Biochemist: What is the target, and where is the site?

Structural biologist: It is a DUF1795 domain-containing protein from Planctomycetales, and the site spans strands, neighbouring loops and one side of a helix. All structures and outcomes here are computed, with no experimental test.

Biochemist: The target sequence is: MPVVCELPGARFEYPENWELEDASQQQTAQVTVLAPGTGMWQITQHPANAEAEPLFDEAIAALRKEYREIEVLPATDALEGRELTGFDVNFFYLDLVVSIWLRAVPTPQGLYMVMCQAEDRELQQVGPVFRAMIASLLRSLPK

The starting nanobody is: EVQLVESGGGLVQAGGSLRLSCVASGIPLTLLGNAWYRQPPGNERDWVATIVLTISSSADSVKGRFTVSRDNAKNTLYLQMNSLEPEDTATYYCWDKLGKIWGQGTLVTVSS

The two are predicted to dock like this:
């Protein structure tokens, strides 16, 4: 059964067996949801007038600094009648291939940044869940 | 061999400060989910603080008093604990999400 997490002007649903780490302060969301394996889904709230591109650039720059042979691909998702843009990032960590999805969701209450992570062999199982969590977030928005 | 080793625990008076270290060996610390947890005596393990990429977060009970940080050159995760209270008495564990590994823990005792 899905569990609901409330955010300023939004909400999302996540699996009950995943672990929520809520670091939100008053009116500023910062939430991480941990899947049982390597999977992690994180959402952070930024000011409504923030631009997504500098935030993507900062995240990608941090990854490039620490990991060799990083692959960065522009990504566009069509979900719930909205177009989400961002990046898919792939890199090696020891003998694993790790995948990261970076997405931005602009809302009147803020620019929500979503980051999804898993090693590639787990992604077949958790990837659909990551997408469903993003879809539930989008369904909660006015439109 | 992959392991995380915590250090820096001990006995400290209430209001004091302590800095915990977690050194990773056999793996590089990731940017993608390093955390501190604690287990008070006779209680369940509780989340304390997490750092992902450049963004740190902490539980309400320690917000403003504890700071997580990472030094990638030293392959070390830190927890700076200020304004310690007796309720902070616990065994502190570091954790790495991608490596799916826990440290052995370091005991912090805060006396009044």
């Amino acid at each position: 059964m899905p569990v609901v997490c409330e955010l300023p002007g939004a909400r999302f649903e996540y699996p009950e067996n995943w672990e929520l780490e809520d670091a939100s302060q008053q009116q500023t969301a910062q939430v991480t949801v941990l899947a049982p394996g390597t999977g992690m889904w994180q959402i952070t709230q930024h000011p409504a007038n923030a631009e997504a591109e500098p935030l993507f650039d900062e995240a990608i720059a941090a990854l490039r600094k620490e990991y060799r042979e990083i692959e960065v691909l522009p990504a566009t998702d069509a979900l719930e009648g909205r177009e989400l843009t961002g990046f898919d990032v792939n890199f090696f960590y020891l003998d694993l291939v790790v995948s990261i999805w970076l997405r931005a969701v602009p809302t009147p209450q803020g620019l929500y940044m979503v980051m999804c992570q898993a090693e590639d062999r787990e992604l077949q199982q958790v990837g659909p869940v990551f997408r469903a969590m993003i879809a539930s977030l989008l369904r909660s928005l006015p439109k | 061999e992959v392991q995380l080793v915590e250090s820096g625990g001990g006995l400290v008076q209430a209001g004091g400060s302590l800095r915990l270290s977690c050194v990773a060996s056999g793996i590089p610390l990731t940017l993608l989910g390093n955390a501190w947890y604690r287990q008070p005596p006779g209680n369940e393990r509780d989340w304390v603080a997490t750092i992902v990429l450049t963004i740190s977060s902490s539980a309400d009970s320690v917000k403003g008093r504890f700071t997580v940080s990472r030094d990638n050159a030293k392959n070390t995760l830190y927890l700076q604990m200020n304004s310690l209270e007796p309720e902070d008495t616990a065994t502190y564990y570091c954790w790495d999400k991608l490596g799916k590994i826990w440290g052995q823990g370091t005991l912090v005792t805060v006396s009044s």

Numbering is sequential along each chain, with no antibody scheme. Is the first candidate, Trp95Leu with Leu98Ser, predicted to retain, exceed or fall short of the starting binding?

Structural biologist: It falls far short. In the parent, meaning the best design so far, these CDR3 residues cover target surface: Trp95 rests on Leu34, and Leu98 on Thr38, Tyr93, Val98 and Gln117. The candidate has no reliable predicted placement. Shrinking both probably removes too much nonpolar contact, though neither can be blamed alone.

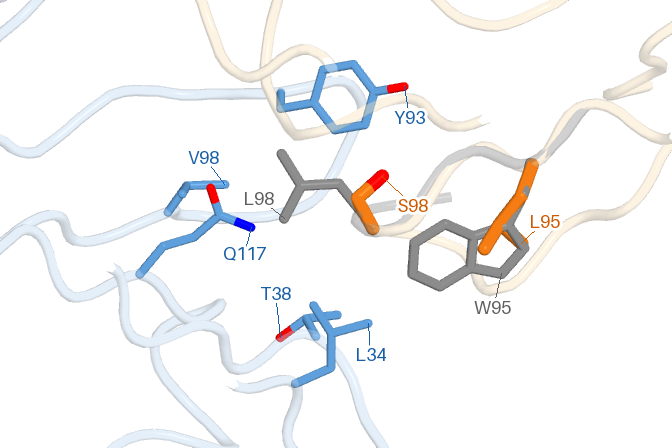
Trp95Leu and Leu98Ser laid onto the parent's pose near target Leu34, Tyr93 and Val98, with old side chains gray, new ones orange and target residues blue. Dashes in these pictures mark polar contacts in a single prediction; the text goes by what most predictions agree on, which may be fewer bonds.

Biochemist: Does Ser57Tyr leave predicted binding intact?

Structural biologist: Yes, and it improves it. In CDR2, serine touches only target Gln30. Tyrosine lies against target Ala23, Gln30 and Thr32 and hydrogen-bonds to Glu21 and Thr32. A ring tipped with a hydroxyl seems to suit this partly polar patch, despite some contacts lost elsewhere. This becomes the parent.

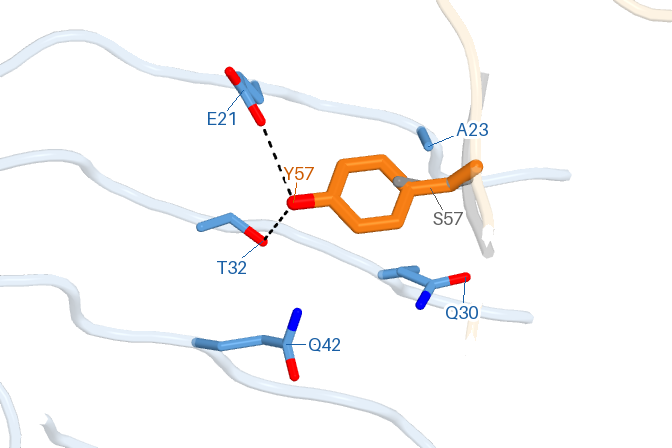
Ser57Tyr beside target Glu21, Ala23, Gln30 and Thr32.

Biochemist: Is the Thr54Asp candidate a stronger or weaker binder in the predictions?

Structural biologist: Much weaker. This CDR2 threonine only grazes target Ala62, and aspartate finds no lasting partner. Elsewhere, binder Leu32 loses its backbone hydrogen bond to target Gln117. The acidic target helix may disfavor another negative charge, but the local contacts don't explain so large a drop.

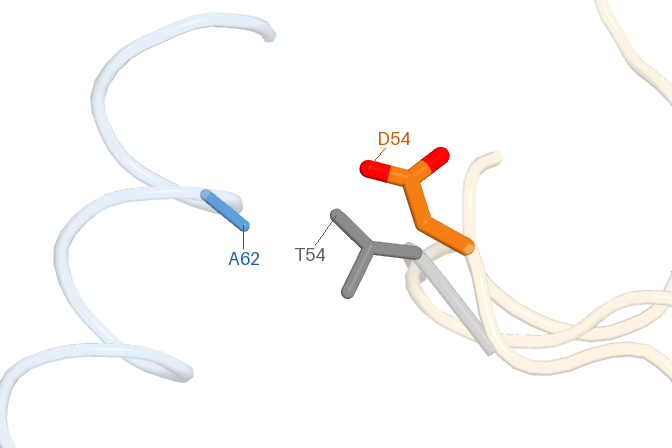
Thr54Asp near target Ala62.

Biochemist: Is Leu31Ile with Leu98Met expected to give the target a stronger partner?

Structural biologist: Yes, a stronger one. In CDR1, Ile31 keeps leucine's contacts with target Leu63, Glu66 and Tyr67, adds Ala62 and makes a backbone hydrogen bond to Tyr67. Met98 touches the same target residues as leucine: Thr38, Tyr93 and Val98. Isoleucine's branching may fit the helix better, but the mutations aren't separated. Both are carried forward.

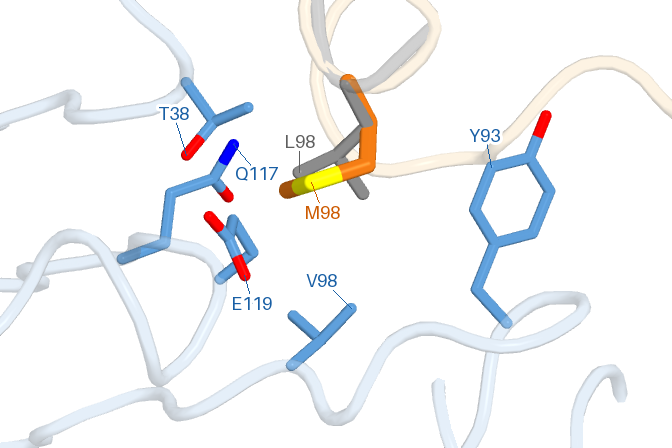
Leu98Met beside target Thr38, Tyr93 and Val98.

Biochemist: What is the computed verdict on Thr30Phe with Tyr57Phe: help, hindrance or neither?

Structural biologist: A hindrance. In CDR1, Phe30 extends threonine's contact with target Tyr93 to Tyr67, Phe91 and Val98. Phe57, lacking the hydroxyl, keeps target Ala23 and Gln30 but loses the hydrogen bonds to Glu21 and Thr32. That loss may outweigh the added surface, or the ring at 30 may itself be unwelcome.

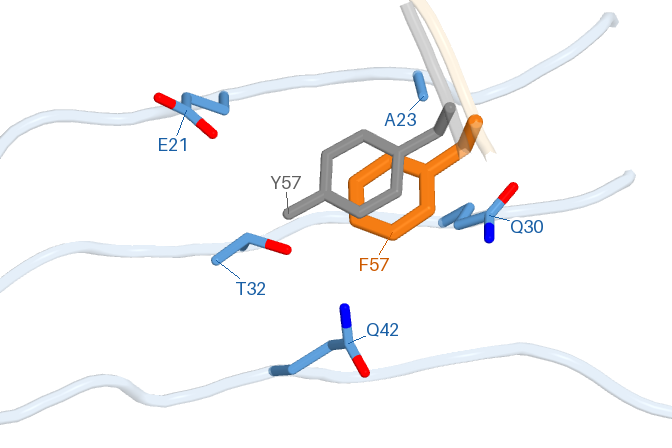
Tyr57Phe beside target Glu21, Ala23, Gln30 and Thr32.

Biochemist: Does Gly99Ile with Lys100Gln retain, exceed or fall short of the parent's modelled binding?

Structural biologist: It exceeds it. In CDR3, Gly99 has no lasting contact, and Ile99 just brushes target Tyr93. Gln100 stays against target Gly37 but gives up lysine's Thr38 contact and salt bridge to Glu122. Binder Leu32 gains target Val98, while Trp95 leaves Leu34. These contacts don't readily explain the gain, though replacing glycine might stiffen the loop. Both mutations join the parent.

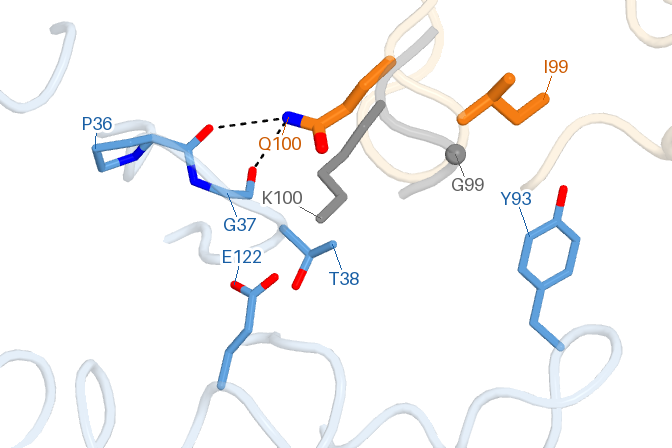
Gly99Ile and Lys100Gln near target Gly37, Thr38, Tyr93 and Glu122.

Biochemist: Do Ile55His and Ser58Gly together leave predicted binding intact?

Structural biologist: Yes, essentially untouched. In CDR2, Ile55 skims target Gln30, whereas histidine hydrogen-bonds to Glu58. Position 58 of the binder hardly reaches target Ala23 either way. A hydrogen bond at the rim may gain little over bonding to water. The parent stays.

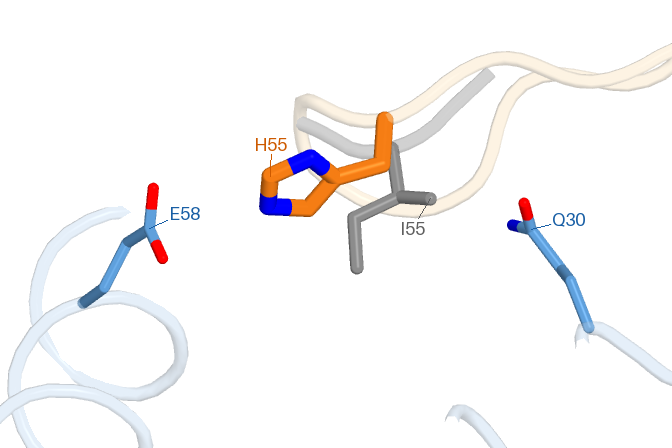
Ile55His near target Gln30 and Glu58.

Biochemist: Is Tyr57Trp predicted to bind more strongly or more weakly?

Structural biologist: Far more weakly. Tryptophan still hydrogen-bonds to target Glu21 and touches Ala23 and Thr32, but loses tyrosine's bond to Thr32 and its contact with Gln30. CDR1 also loses contacts, so the larger ring may disturb how the whole nanobody sits.

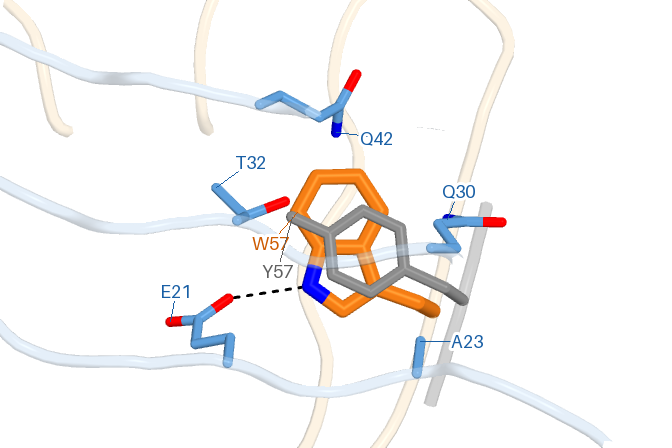
Tyr57Trp beside target Glu21, Ala23, Gln30 and Thr32.

Biochemist: Would Ile31Phe with Leu32Ile give the target a stronger partner, as modelled?

Structural biologist: No, a weaker one. Phe31 keeps target Glu66 and Tyr67 but loses Ala62, Leu63 and the backbone hydrogen bond. Its CDR1 neighbour Ile32 still touches target Phe91 and Gln117, without leucine's Val98 contact or backbone bond to Gln117. Both remain hydrophobic, so shape probably matters here too.

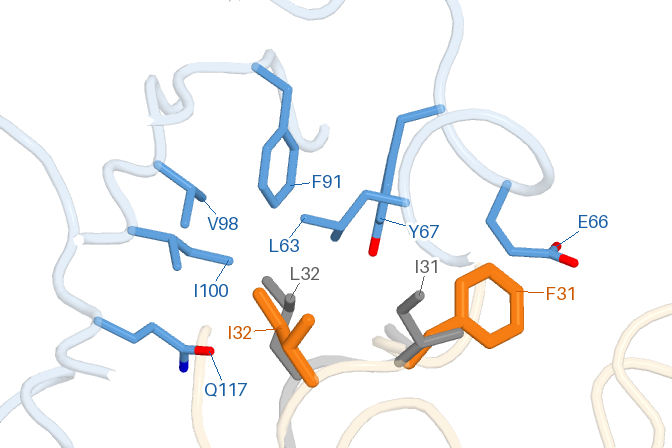
Ile31Phe and Leu32Ile among target Leu63, Tyr67, Phe91 and Gln117.

Biochemist: Is Thr30Leu expected to help binding, hinder it or neither?

Structural biologist: It hinders it. Leucine adds target Phe91 to threonine's Tyr93 contact, but binder Ile27 comes away from target Tyr93, and Pro28 from Leu94. Extra bulk may displace the rest of CDR1, which could also apply to the earlier Phe30 candidate.

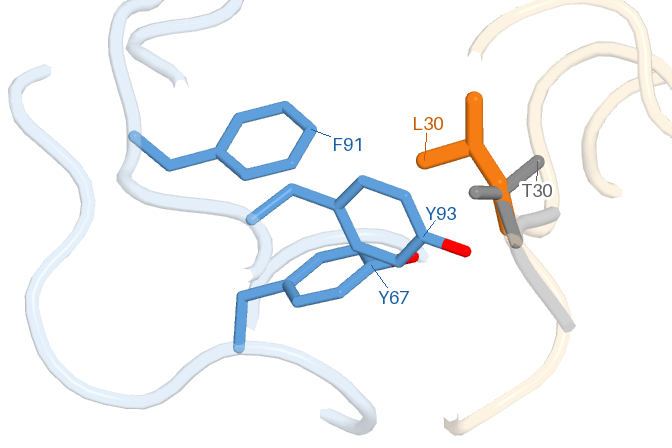
Thr30Leu beside target Phe91 and Tyr93.

Biochemist: Does Gln100Ser retain, exceed or fall short of the parent's computed binding?

Structural biologist: It retains it. Glutamine leans on target Gly37, while serine makes no persistent contact, suggesting that this edge of CDR3 contributes little. The parent keeps glutamine.

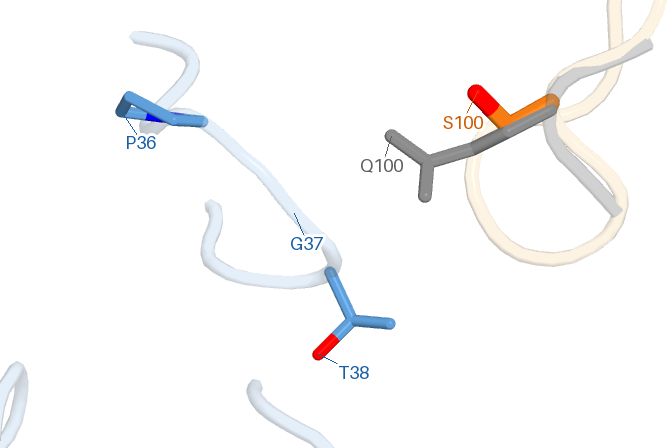
Gln100Ser near target Pro36, Gly37 and Thr38.

Biochemist: Does Thr50Arg with Tyr57Leu leave modelled binding intact?

Structural biologist: Yes, about unchanged. In CDR2, Arg50 replaces threonine's hydrogen bond to target Glu21 with a salt bridge and reaches Leu34. Leu57 keeps target Ala23 and Gln30 but cannot make tyrosine's hydrogen bonds. The charge pair may compensate, although neither mutation is seen alone. Neither is kept.

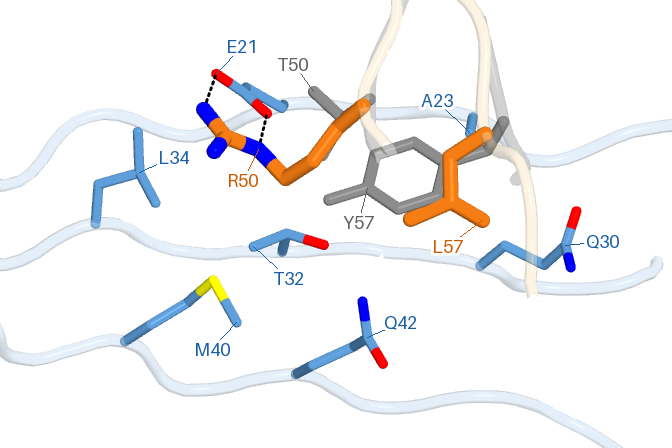
Thr50Arg and Tyr57Leu near target Glu21, Ala23, Gln30 and Leu34.

Biochemist: Is the candidate with Thr50Ser and Leu53Asn a stronger or weaker predicted binder?

Structural biologist: Much weaker. Ser50 preserves the hydrogen bond to target Glu21. In CDR2, Leu53 nestles against target Ala59, Leu63 and Met115, whereas asparagine abandons them to hydrogen-bond with Gln42, and the nanobody shifts position. Losing that hydrophobic anchor is the likelier cause, though the mutations come together.

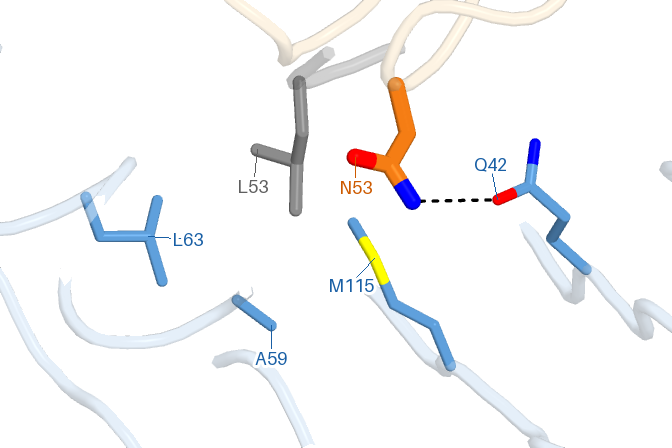
Leu53Asn near target Gln42, Ala59, Leu63 and Met115.

Biochemist: Is Ile31Asp predicted to give the target a stronger partner?

Structural biologist: No, a weaker one. Of isoleucine's target partners, Ala62, Leu63, Glu66 and Tyr67, aspartate keeps only Glu66, placing two negative charges close together. Repulsion and lost nonpolar contact probably both cost it.

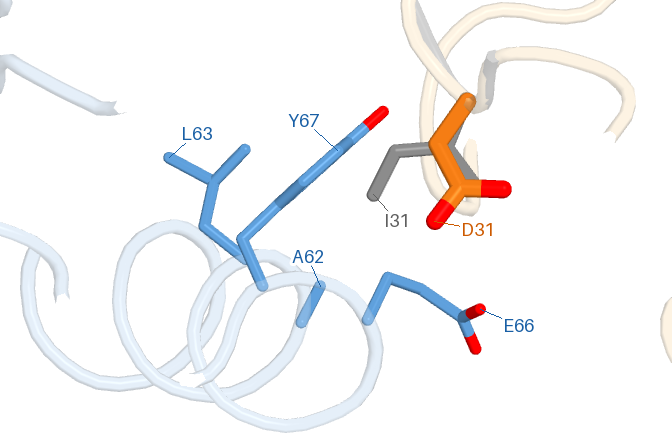
Ile31Asp beside target Ala62, Leu63, Glu66 and Tyr67.

Biochemist: What do the predictions make of Leu53Trp: help, hindrance or neither?

Structural biologist: A hindrance. Tryptophan keeps leucine's target partners, adds Met40 and Ile100, and hydrogen-bonds to Gln117. Yet binder Ile31 loses its hold on target Tyr67, and Pro28 on Leu94. The big ring seems to gain its contacts at CDR1's expense.

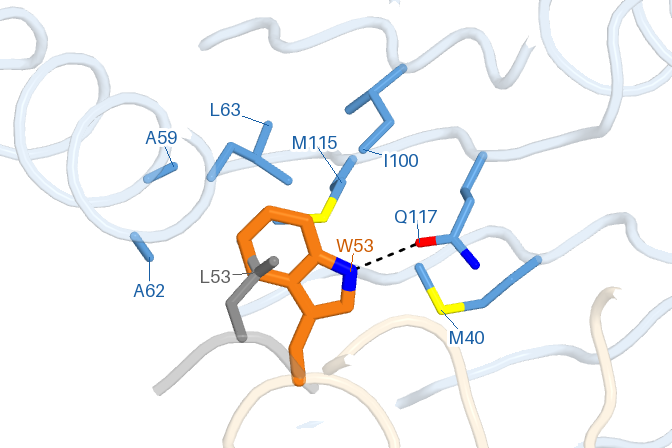
Leu53Trp among target Met40, Ala59, Leu63, Met115 and Gln117.

Biochemist: Does Leu32Lys with Leu53Phe retain, exceed or fall short of the parent's expected binding?

Structural biologist: It falls far short. Lys32 loses leucine's contacts with target Phe91 and Val98 and its backbone bond to Gln117, which it now scarcely reaches. Phe53 keeps target Ala59 and Leu63 but trades Met115 for Ala62, and the nanobody moves. A charge probably suits this hydrophobic patch poorly, though the ring may share the blame.

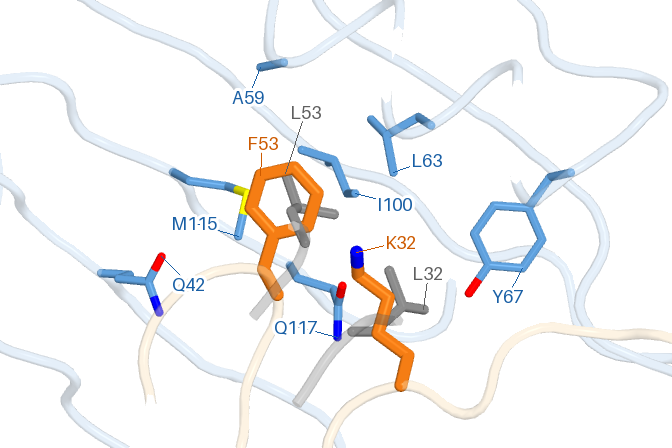
Leu32Lys and Leu53Phe near target Ala59, Leu63, Met115 and Gln117.

Biochemist: Which design is best overall?

Structural biologist: The one carrying Leu31Ile, Ser57Tyr, Leu98Met, Gly99Ile and Lys100Gln. It is predicted to bind far better than the start, with a confidently modelled interface.

Its sequence is: EVQLVESGGGLVQAGGSLRLSCVASGIPLTILGNAWYRQPPGNERDWVATIVLTISYSADSVKGRFTVSRDNAKNTLYLQMNSLEPEDTATYYCWDKMIQIWGQGTLVTVSS

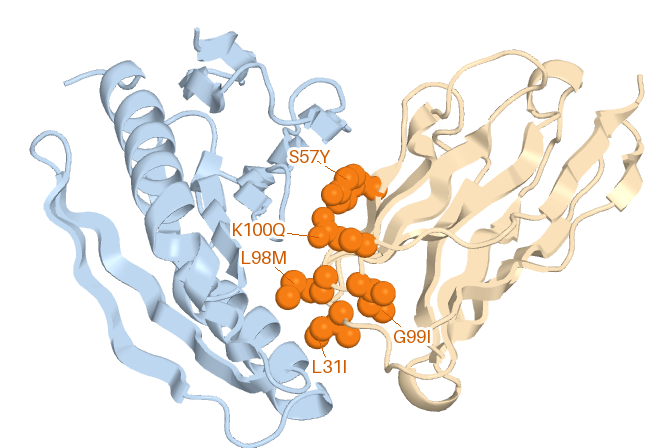
The final complex, with the target pale blue, the binder pale orange and side chains that differ from the start as orange spheres.

Biochemist: So what does this target want from a binder?

Structural biologist: The predictions favor medium-sized aliphatic side chains at the centre: binder Ile31 and Leu53 against the target helix around Leu63, and Leu32 against target Phe91 and Val98. Binder Ile27, Pro28 and a small Thr30 cover target Tyr93 and Leu94, while Met98 supplies nonpolar contact at target Thr38, Tyr93 and Val98.

Around target Glu21, they favor hydrogen-bond donors: binder Trp47, Thr50 and Tyr57, with Arg50 plus Leu57 an equivalent alternative. Binder Lys97 bonds to the backbone of target Ala35 and Gly37, though it is never varied. Binder positions 55, 58 and 100 look tolerant.

They disfavor aspartate at binder 31 or 54, extra bulk at 30, and tryptophan at 53 or 57. Judging from paired mutations, they also argue against polar or charged residues at 32 or 53, and against shrinking 95 and 98 together.